# Reading a minibinder interface on a PNKP phosphatase domain

The target is a polynucleotide kinase (PNKP) phosphatase domain-containing protein from unclassified Gammaproteobacteria.

Target sequence: MANIILCDIDGTVANNDHRQHFLEGKKDWDGFFSELVNDLPIQTIIDKVIQEQVSDKEIVFLTGRPERYRYSTTLWLKEHFDFDFKLLMRNDGDQRNKLEIKKEIFEKNFKSDEIYCVFENDYELIKMWKELSLVTIEVNL

The binder has 63 residues and starts as: QKRYSKKIRAFRAVLKEFKKEGGDIAAFIEPIRVIRKNFTEEELEMFKEILEENGMDFEKLKQ

The two are predicted to dock like this:
């Protein structure tokens, strides 16, 4: 039964524009993630996720954010979502691109027939989710 | 008076999850560092109170 909603964070439910400056020039990833608790909620998408969650759907956030920021990420998520969720993240030190990371996490944890829908903003990831025959809700900012 | 802000509720929920997962205190240093950088003194005082209610030493995590 398709009961799982996969939900991206950055650019999908969390607006991270205020911290993009850390990635200009020499990238400062520690700085970039250190301000994540100040992300603005993308409330229209959050409302859609809540609408799809109504009755019995399991929410799993799937993000390229590294594990060391799990609890600060969880803090932000619990501020903006009133339901229980799971959070799957990149292992610390894993420098692969987000497409490789999310594909691996997906393959290790899920079968495609378990997925009700996917919320995603990244063009390459949207393409990947659709190639896996997943119902994909494309987020355009 | 009790404080019911979404941030306070979220922080209590994070601590509950942390304890349920067997809570390695070292894993909580980064969240405290992030919180200290970004939250007001009033919010930080409330977080300190919550930590103490849960038997955690804010001063140990502050570094």
């Amino acid at each position: 039964m398709a009961n799982i909603i996969l939900c991206d964070i950055d650019g999908t439910v969390a607006n991270n524009d205020h911290r993009q400056h850390f990635l200009e020039g020499k990238k400062d990833w520690d700085g970039f993630f250190s301000e994540l608790v100040n992300d603005l909620p993308i409330q229209t998408i959050i409302d859609k996720v809540i609408q799809e969650q109504v009755s019995d759907k399991e929410i799993v956030f799937l993000t390229g954010r590294p594990e060391r920021y799990r609890y600060s990420t969880t803090l932000w998520l619990k501020e903006h979502f009133d339901f229980d969720f799971k959070l799957l993240m990149r292992n610390d030190g894993d420098q692969r691109n987000k497409l490789e990371i999310k594909k691996e996490i997906f393959e290790k944890n899920f079968k495609s027939d378990e997925i009700y829908c996917v919320f995603e903003n990244d063009y390459e990831l949207i393409k990947m989710w659709k190639e896996l025959s997943l119902v994909t809700i494309e987020v355009n900012l | 008076q009790k404080r019911y802000s979404k941030k306070i509720r979220a922080f209590r929920a994070v601590l509950k999850e942390f304890k349920k997962e067997g809570g390695d205190i070292a894993a909580f240093i980064e969240p405290i560092r992030v919180i200290r950088k970004n939250f007001t003194e009033e919010e930080l005082e409330m977080f300190k109170e919550i930590l103490e209610e849960n038997g955690m030493d804010f001063e140990k995590l502050k570094q």

The site centres on the target helix bearing Tyr71, Leu75 and Glu79, flanked by the stretches around Ser34 and Arg68. Binder helices 1 and 2 lie against it. All structures and outcomes here are computed predictions, not laboratory measurements.

Each mutant is compared with the parent sequence, the best design so far. Mutations are always in the binder.

## 1. K6E and A10L

Problem: In helix 1, Lys6 grazes target Glu79, and Ala10 rests against target Lys78 and Glu79. Would you expect K6E with A10L to help engagement?

Solution: No, it should hinder it greatly, and no reliable pose emerges. Charge repulsion, crowding by leucine, or both could be responsible.

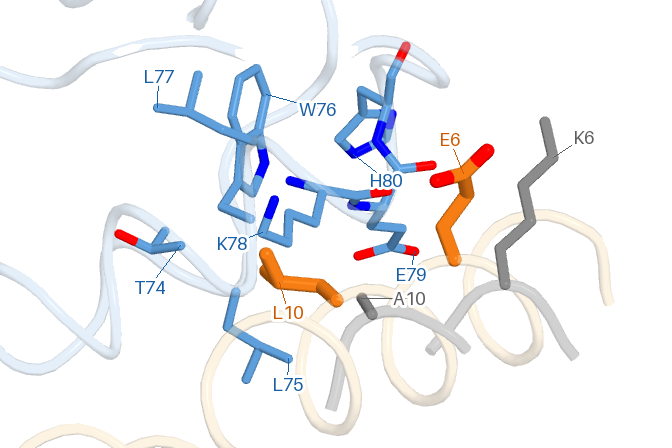
K6E and A10L near target Lys78 and Glu79, overlaid on the parent pose, with old side chains gray, new ones orange and target residues blue. Only one of the repeated predictions is pictured each time, with dashes for its possible hydrogen bonds; a bond that most other predictions lack is treated as absent in the text.

## 2. E30F

Problem: Glu30, in helix 2, lies against target Arg68 and Tyr69. Would the E30F mutant bind less well than the parent sequence?

Solution: Yes, far less well in the prediction, with its placement uncertain. An acid probably suits the positive Arg68 better than a bulky ring does.

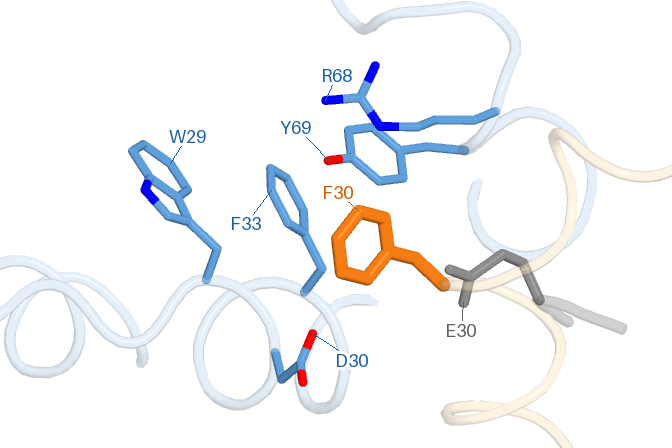
E30F beside target Arg68 and Tyr69.

## 3. F28Y

Problem: Phe28, in helix 2, touches target Tyr71. Does the F28Y mutant hold on as well?

Solution: No, it is predicted to hold less well and lacks a dependable pose. The added hydroxyl may be poorly accommodated in nonpolar packing.

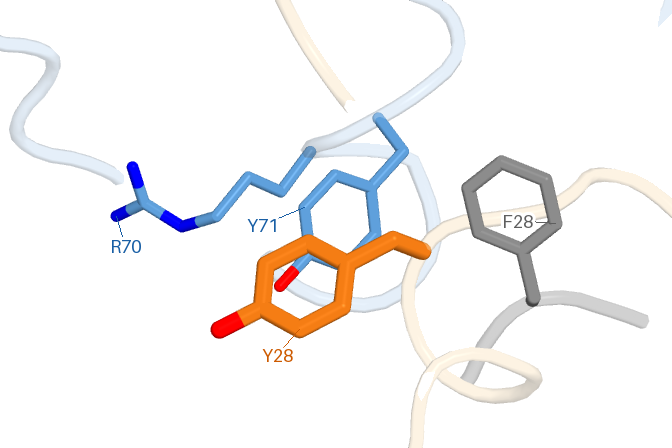
F28Y near target Arg70 and Tyr71, overlaid on the parent pose.

## 4. A27F and N38Y

Problem: In helix 2, Ala27 brushes target Tyr71, while Asn38 hydrogen-bonds to the target's Asn38 and Ser34 backbone. What do A27F and N38Y do to affinity?

Solution: They lower predicted affinity and leave the docking unclear. Tyrosine may disrupt asparagine's hydrogen bonds, though either mutation could be at fault.

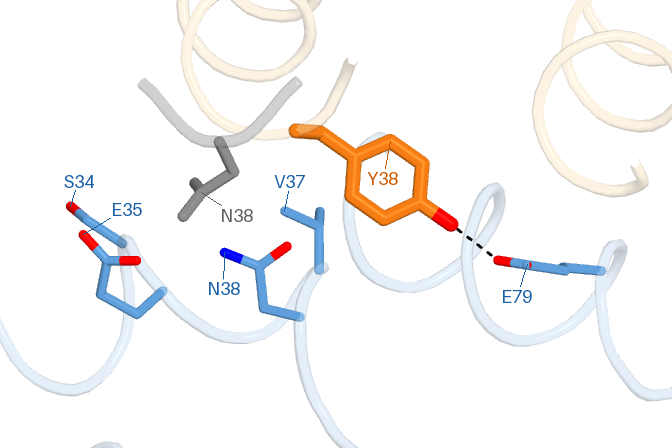
N38Y near target Ser34, Val37 and Asn38.

## 5. P31E

Problem: Pro31, within helix 2, sits against target Tyr71. Would you expect P31E to help engagement?

Solution: Yes, it should help greatly, and this mutant becomes the parent sequence. Glu31 hydrogen-bonds to the target backbone from Arg70 to Ser72 and to the Ser72 side chain. Binder Lys7 also gains a salt bridge to target Glu79. Longer reach and the removal of a helix-straining proline may both contribute.

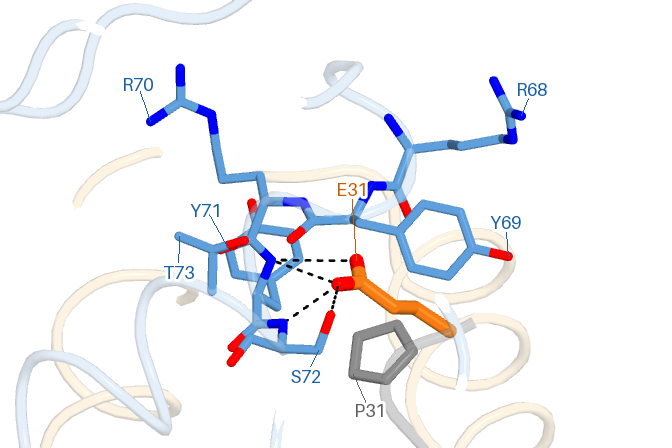
P31E beside target Arg70, Tyr71 and Ser72.

## 6. F11Y

Problem: Phe11, in helix 1, leans on target Leu75. Would the F11Y mutant bind less well?

Solution: Yes, predicted binding is much weaker, with no trustworthy pose. Burying a hydroxyl against leucine is probably costly.

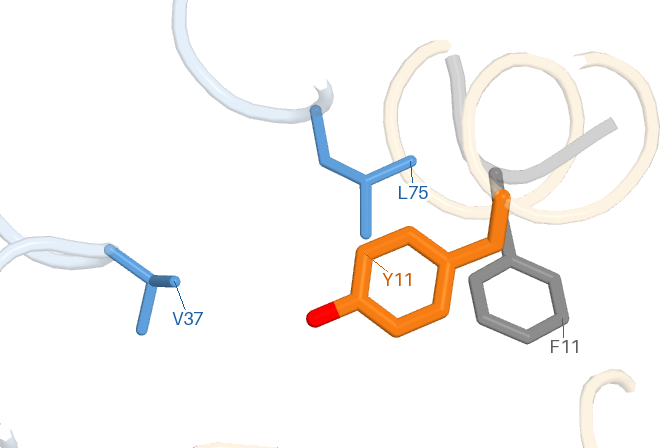
F11Y near target Val37 and Leu75.

## 7. A10Y and V14H

Problem: In helix 1, Ala10 meets target Lys78 and Glu79, and Val14 meets target Tyr71, Thr74 and Leu75. Does the A10Y, V14H mutant hold on as well?

Solution: No, its predicted hold is far poorer and its position unresolved. The closely fitting helices may lack room for either ring.

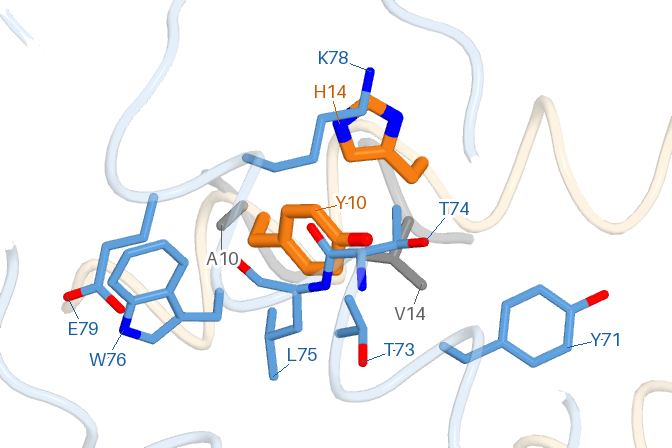
A10Y and V14H near target Tyr71, Leu75 and Lys78, overlaid on the parent pose.

## 8. K37Y

Problem: Lys37, in helix 2, forms a salt bridge with target Glu35 and a hydrogen bond with target Ser34. What does K37Y do to affinity?

Solution: It lowers predicted affinity. The binder shifts, Tyr37 settles against target Val37 and Leu75, and binder Lys7 loses its salt bridge. The new packing apparently cannot repay the lost charge pairs.

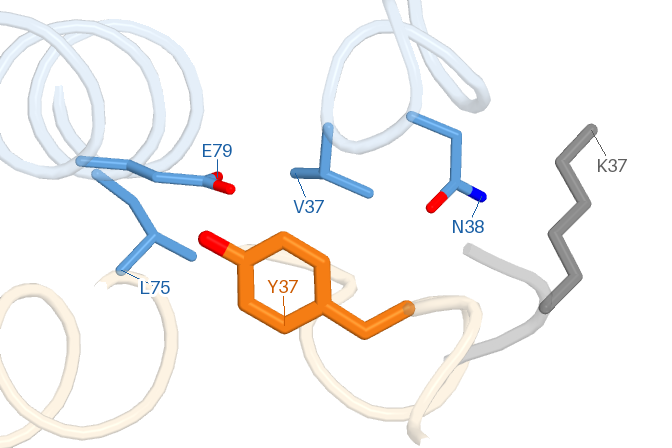
K37Y near target Val37 and Leu75, with the old binder overlaid on the new pose.

## 9. A13H and I35L

Problem: Ala13, in helix 1, touches target Lys78. Ile35, in helix 2, touches target Ser34 and Ser72. Would you expect A13H with I35L to help engagement?

Solution: No, predicted engagement seems unaffected, so the parent sequence stays. His13 still meets Lys78, and Leu35 still meets Ser34. Binder Glu17 gains a salt bridge to Lys78 while binder Val14 loses its original packing, changes that may cancel.

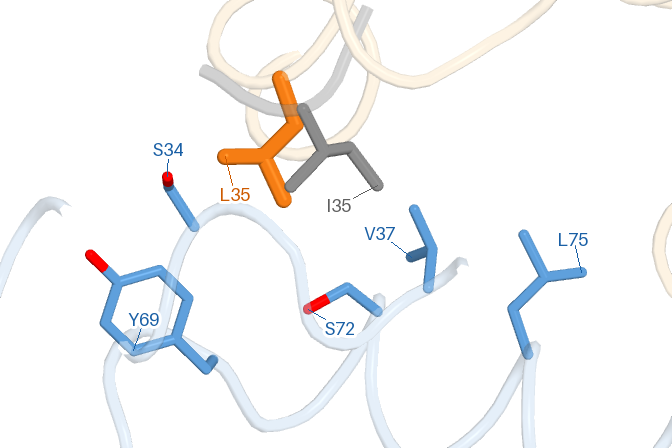
I35L near target Ser34 and Ser72.

## 10. I35S

Problem: Ile35 again starts against target Ser34 and Ser72. Would the I35S mutant bind less well?

Solution: Yes, far less well by prediction. Ser35 hydrogen-bonds to the Ser34 backbone, but binder Val14 and Glu21 lose contact with target Tyr71. The position seems to need nonpolar bulk, which leucine preserves and serine lacks.

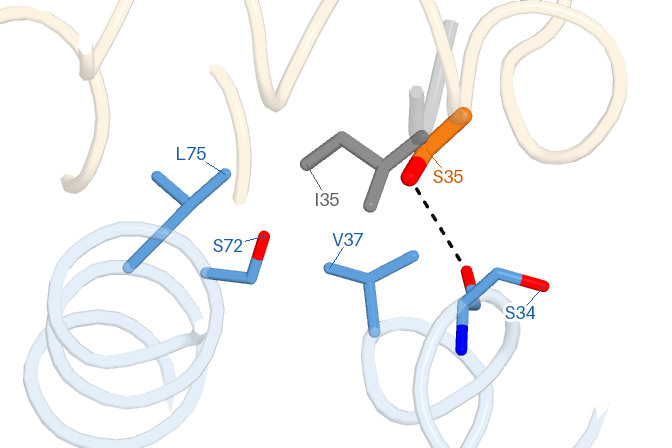
I35S near target Ser34 and Ser72.

## 11. K7E

Problem: Lys7, in helix 1, forms a salt bridge with target Glu79. Does the K7E mutant hold on as well?

Solution: No, it is expected to hold far less well, and no convincing pose appears. Reversing the charge likely turns attraction into repulsion.

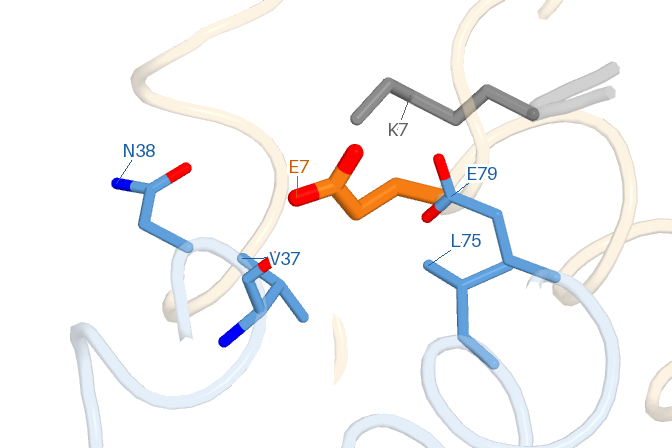
K7E near target Asn38 and Glu79, overlaid on the parent pose.

## 12. E17D

Problem: Glu17, in helix 1, only skims target Lys78. What does E17D do to affinity?

Solution: Nothing meaningful; predicted affinity holds steady and the mutation is not kept. Asp17 forms a salt bridge with Lys78, but binder Val14 and Glu21 let go of target Tyr71, perhaps offsetting it.

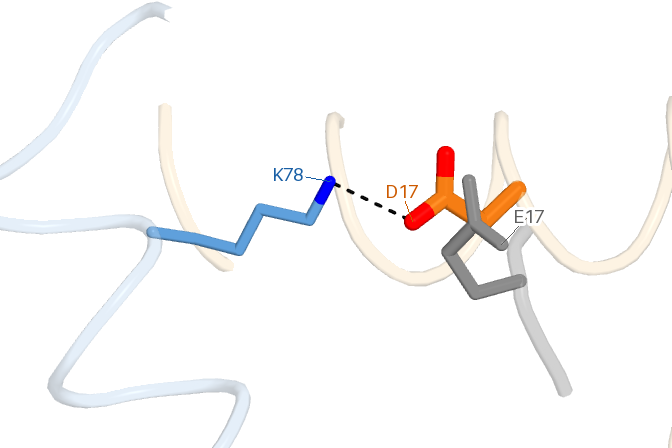
E17D beside target Lys78.

## 13. K7R and A27Q

Problem: Lys7 pairs with target Glu79, while Ala27 has no lasting target contact. Would you expect K7R with A27Q to help engagement?

Solution: Yes, it should help, and both mutations enter the parent sequence. Arg7 keeps the salt bridge and adds hydrogen bonds to the target's Asn38 and Val37 backbone. Gln27 reaches the target's Tyr71 and hydrogen-bonds to its Glu67 backbone. Either longer side chain could explain the gain.

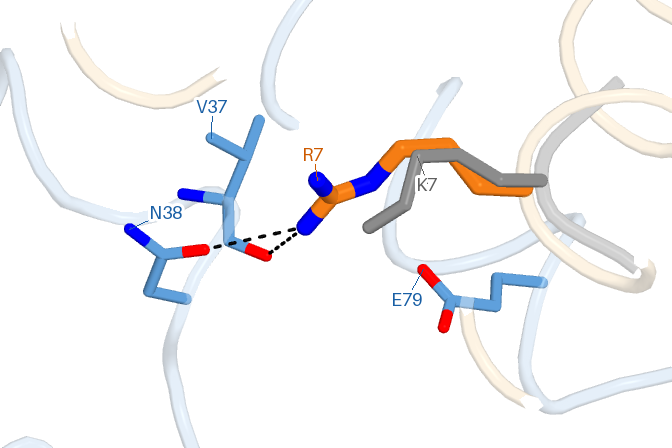
K7R near target Val37, Asn38 and Glu79.

## 14. A13S

Problem: Ala13 now makes only light contact with target Lys78. Would the A13S mutant bind less well?

Solution: No, it is predicted to bind about as well, and Ala13 stays. Ser13 hydrogen-bonds to Lys78, but such a bond probably gains little where water can compete.

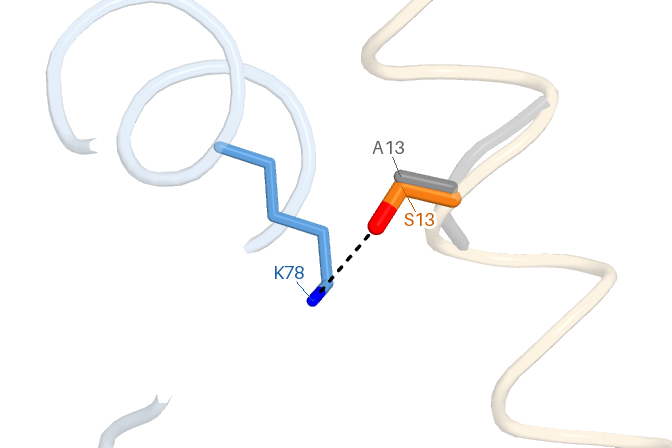
A13S beside target Lys78.

## 15. Q27R and E31L

Problem: Gln27 touches target Glu67 and Tyr71, and Glu31 hydrogen-bonds to target Arg70 through Ser72. Does the Q27R, E31L mutant hold on as well?

Solution: Yes, and even better in the prediction, so it becomes the parent sequence. Arg27 keeps the backbone hydrogen bond and adds salt bridges to target Glu67 and Asp92. Leu31 trades hydrogen bonding for nonpolar contact with Tyr71 and Ser72. This comparison alone cannot divide the credit.

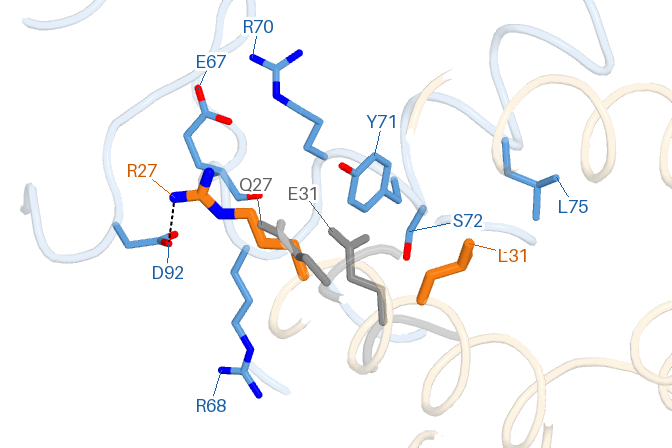
Q27R and E31L near target Glu67, Tyr71, Ser72 and Asp92.

## 16. L31E

Problem: Leu31 lies against target Tyr71 and Ser72. What does L31E do to affinity?

Solution: It lowers predicted affinity, so Leu31 stays. Glu31 restores its hydrogen bonds, but binder Asp24 and Arg27 lose contact with Tyr71. With Arg27 present, leucine is favored, perhaps because burying a charge costs more than those bonds return.

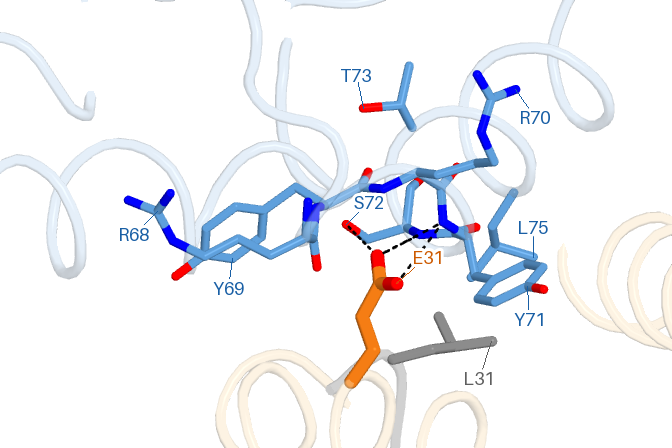
L31E beside target Arg70, Tyr71 and Ser72.

## What this target wants

The best design is mutant 15, which differs from the start by K7R, A27R and P31L. It is predicted to bind far better, with a confidently modelled interface.

Final sequence: QKRYSKRIRAFRAVLKEFKKEGGDIARFIELIRVIRKNFTEEELEMFKEILEENGMDFEKLKQ

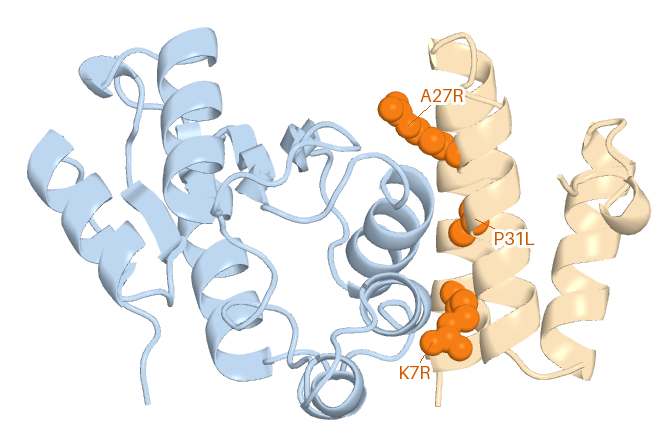
The final complex, with the target pale blue, the binder pale orange and side chains that differ from the start as orange spheres.

The predictions favor a nonpolar centre. Binder Phe11, Val14, Phe28, Leu31 and Ile35 cover target Tyr71 and Leu75. Position 31 does better with glutamate than proline and, alongside Arg27, better still with leucine.

Around that centre, they favor complementary charges: binder Arg7 facing target Glu79, Arg27 facing Glu67 and Asp92, Lys37 facing Glu35, and Glu30 facing Arg68. Binder Asn38 adds hydrogen bonds, while positions 13 and 17 tolerate the changes tried without benefit.

The predictions argue against an acid at binder position 7, tyrosine at 11, 28 or 37, phenylalanine at 30, and serine at 35. Bulk at 10, histidine at 14, phenylalanine at 27 and tyrosine at 38 are also suspect, though each is tested only alongside another mutation.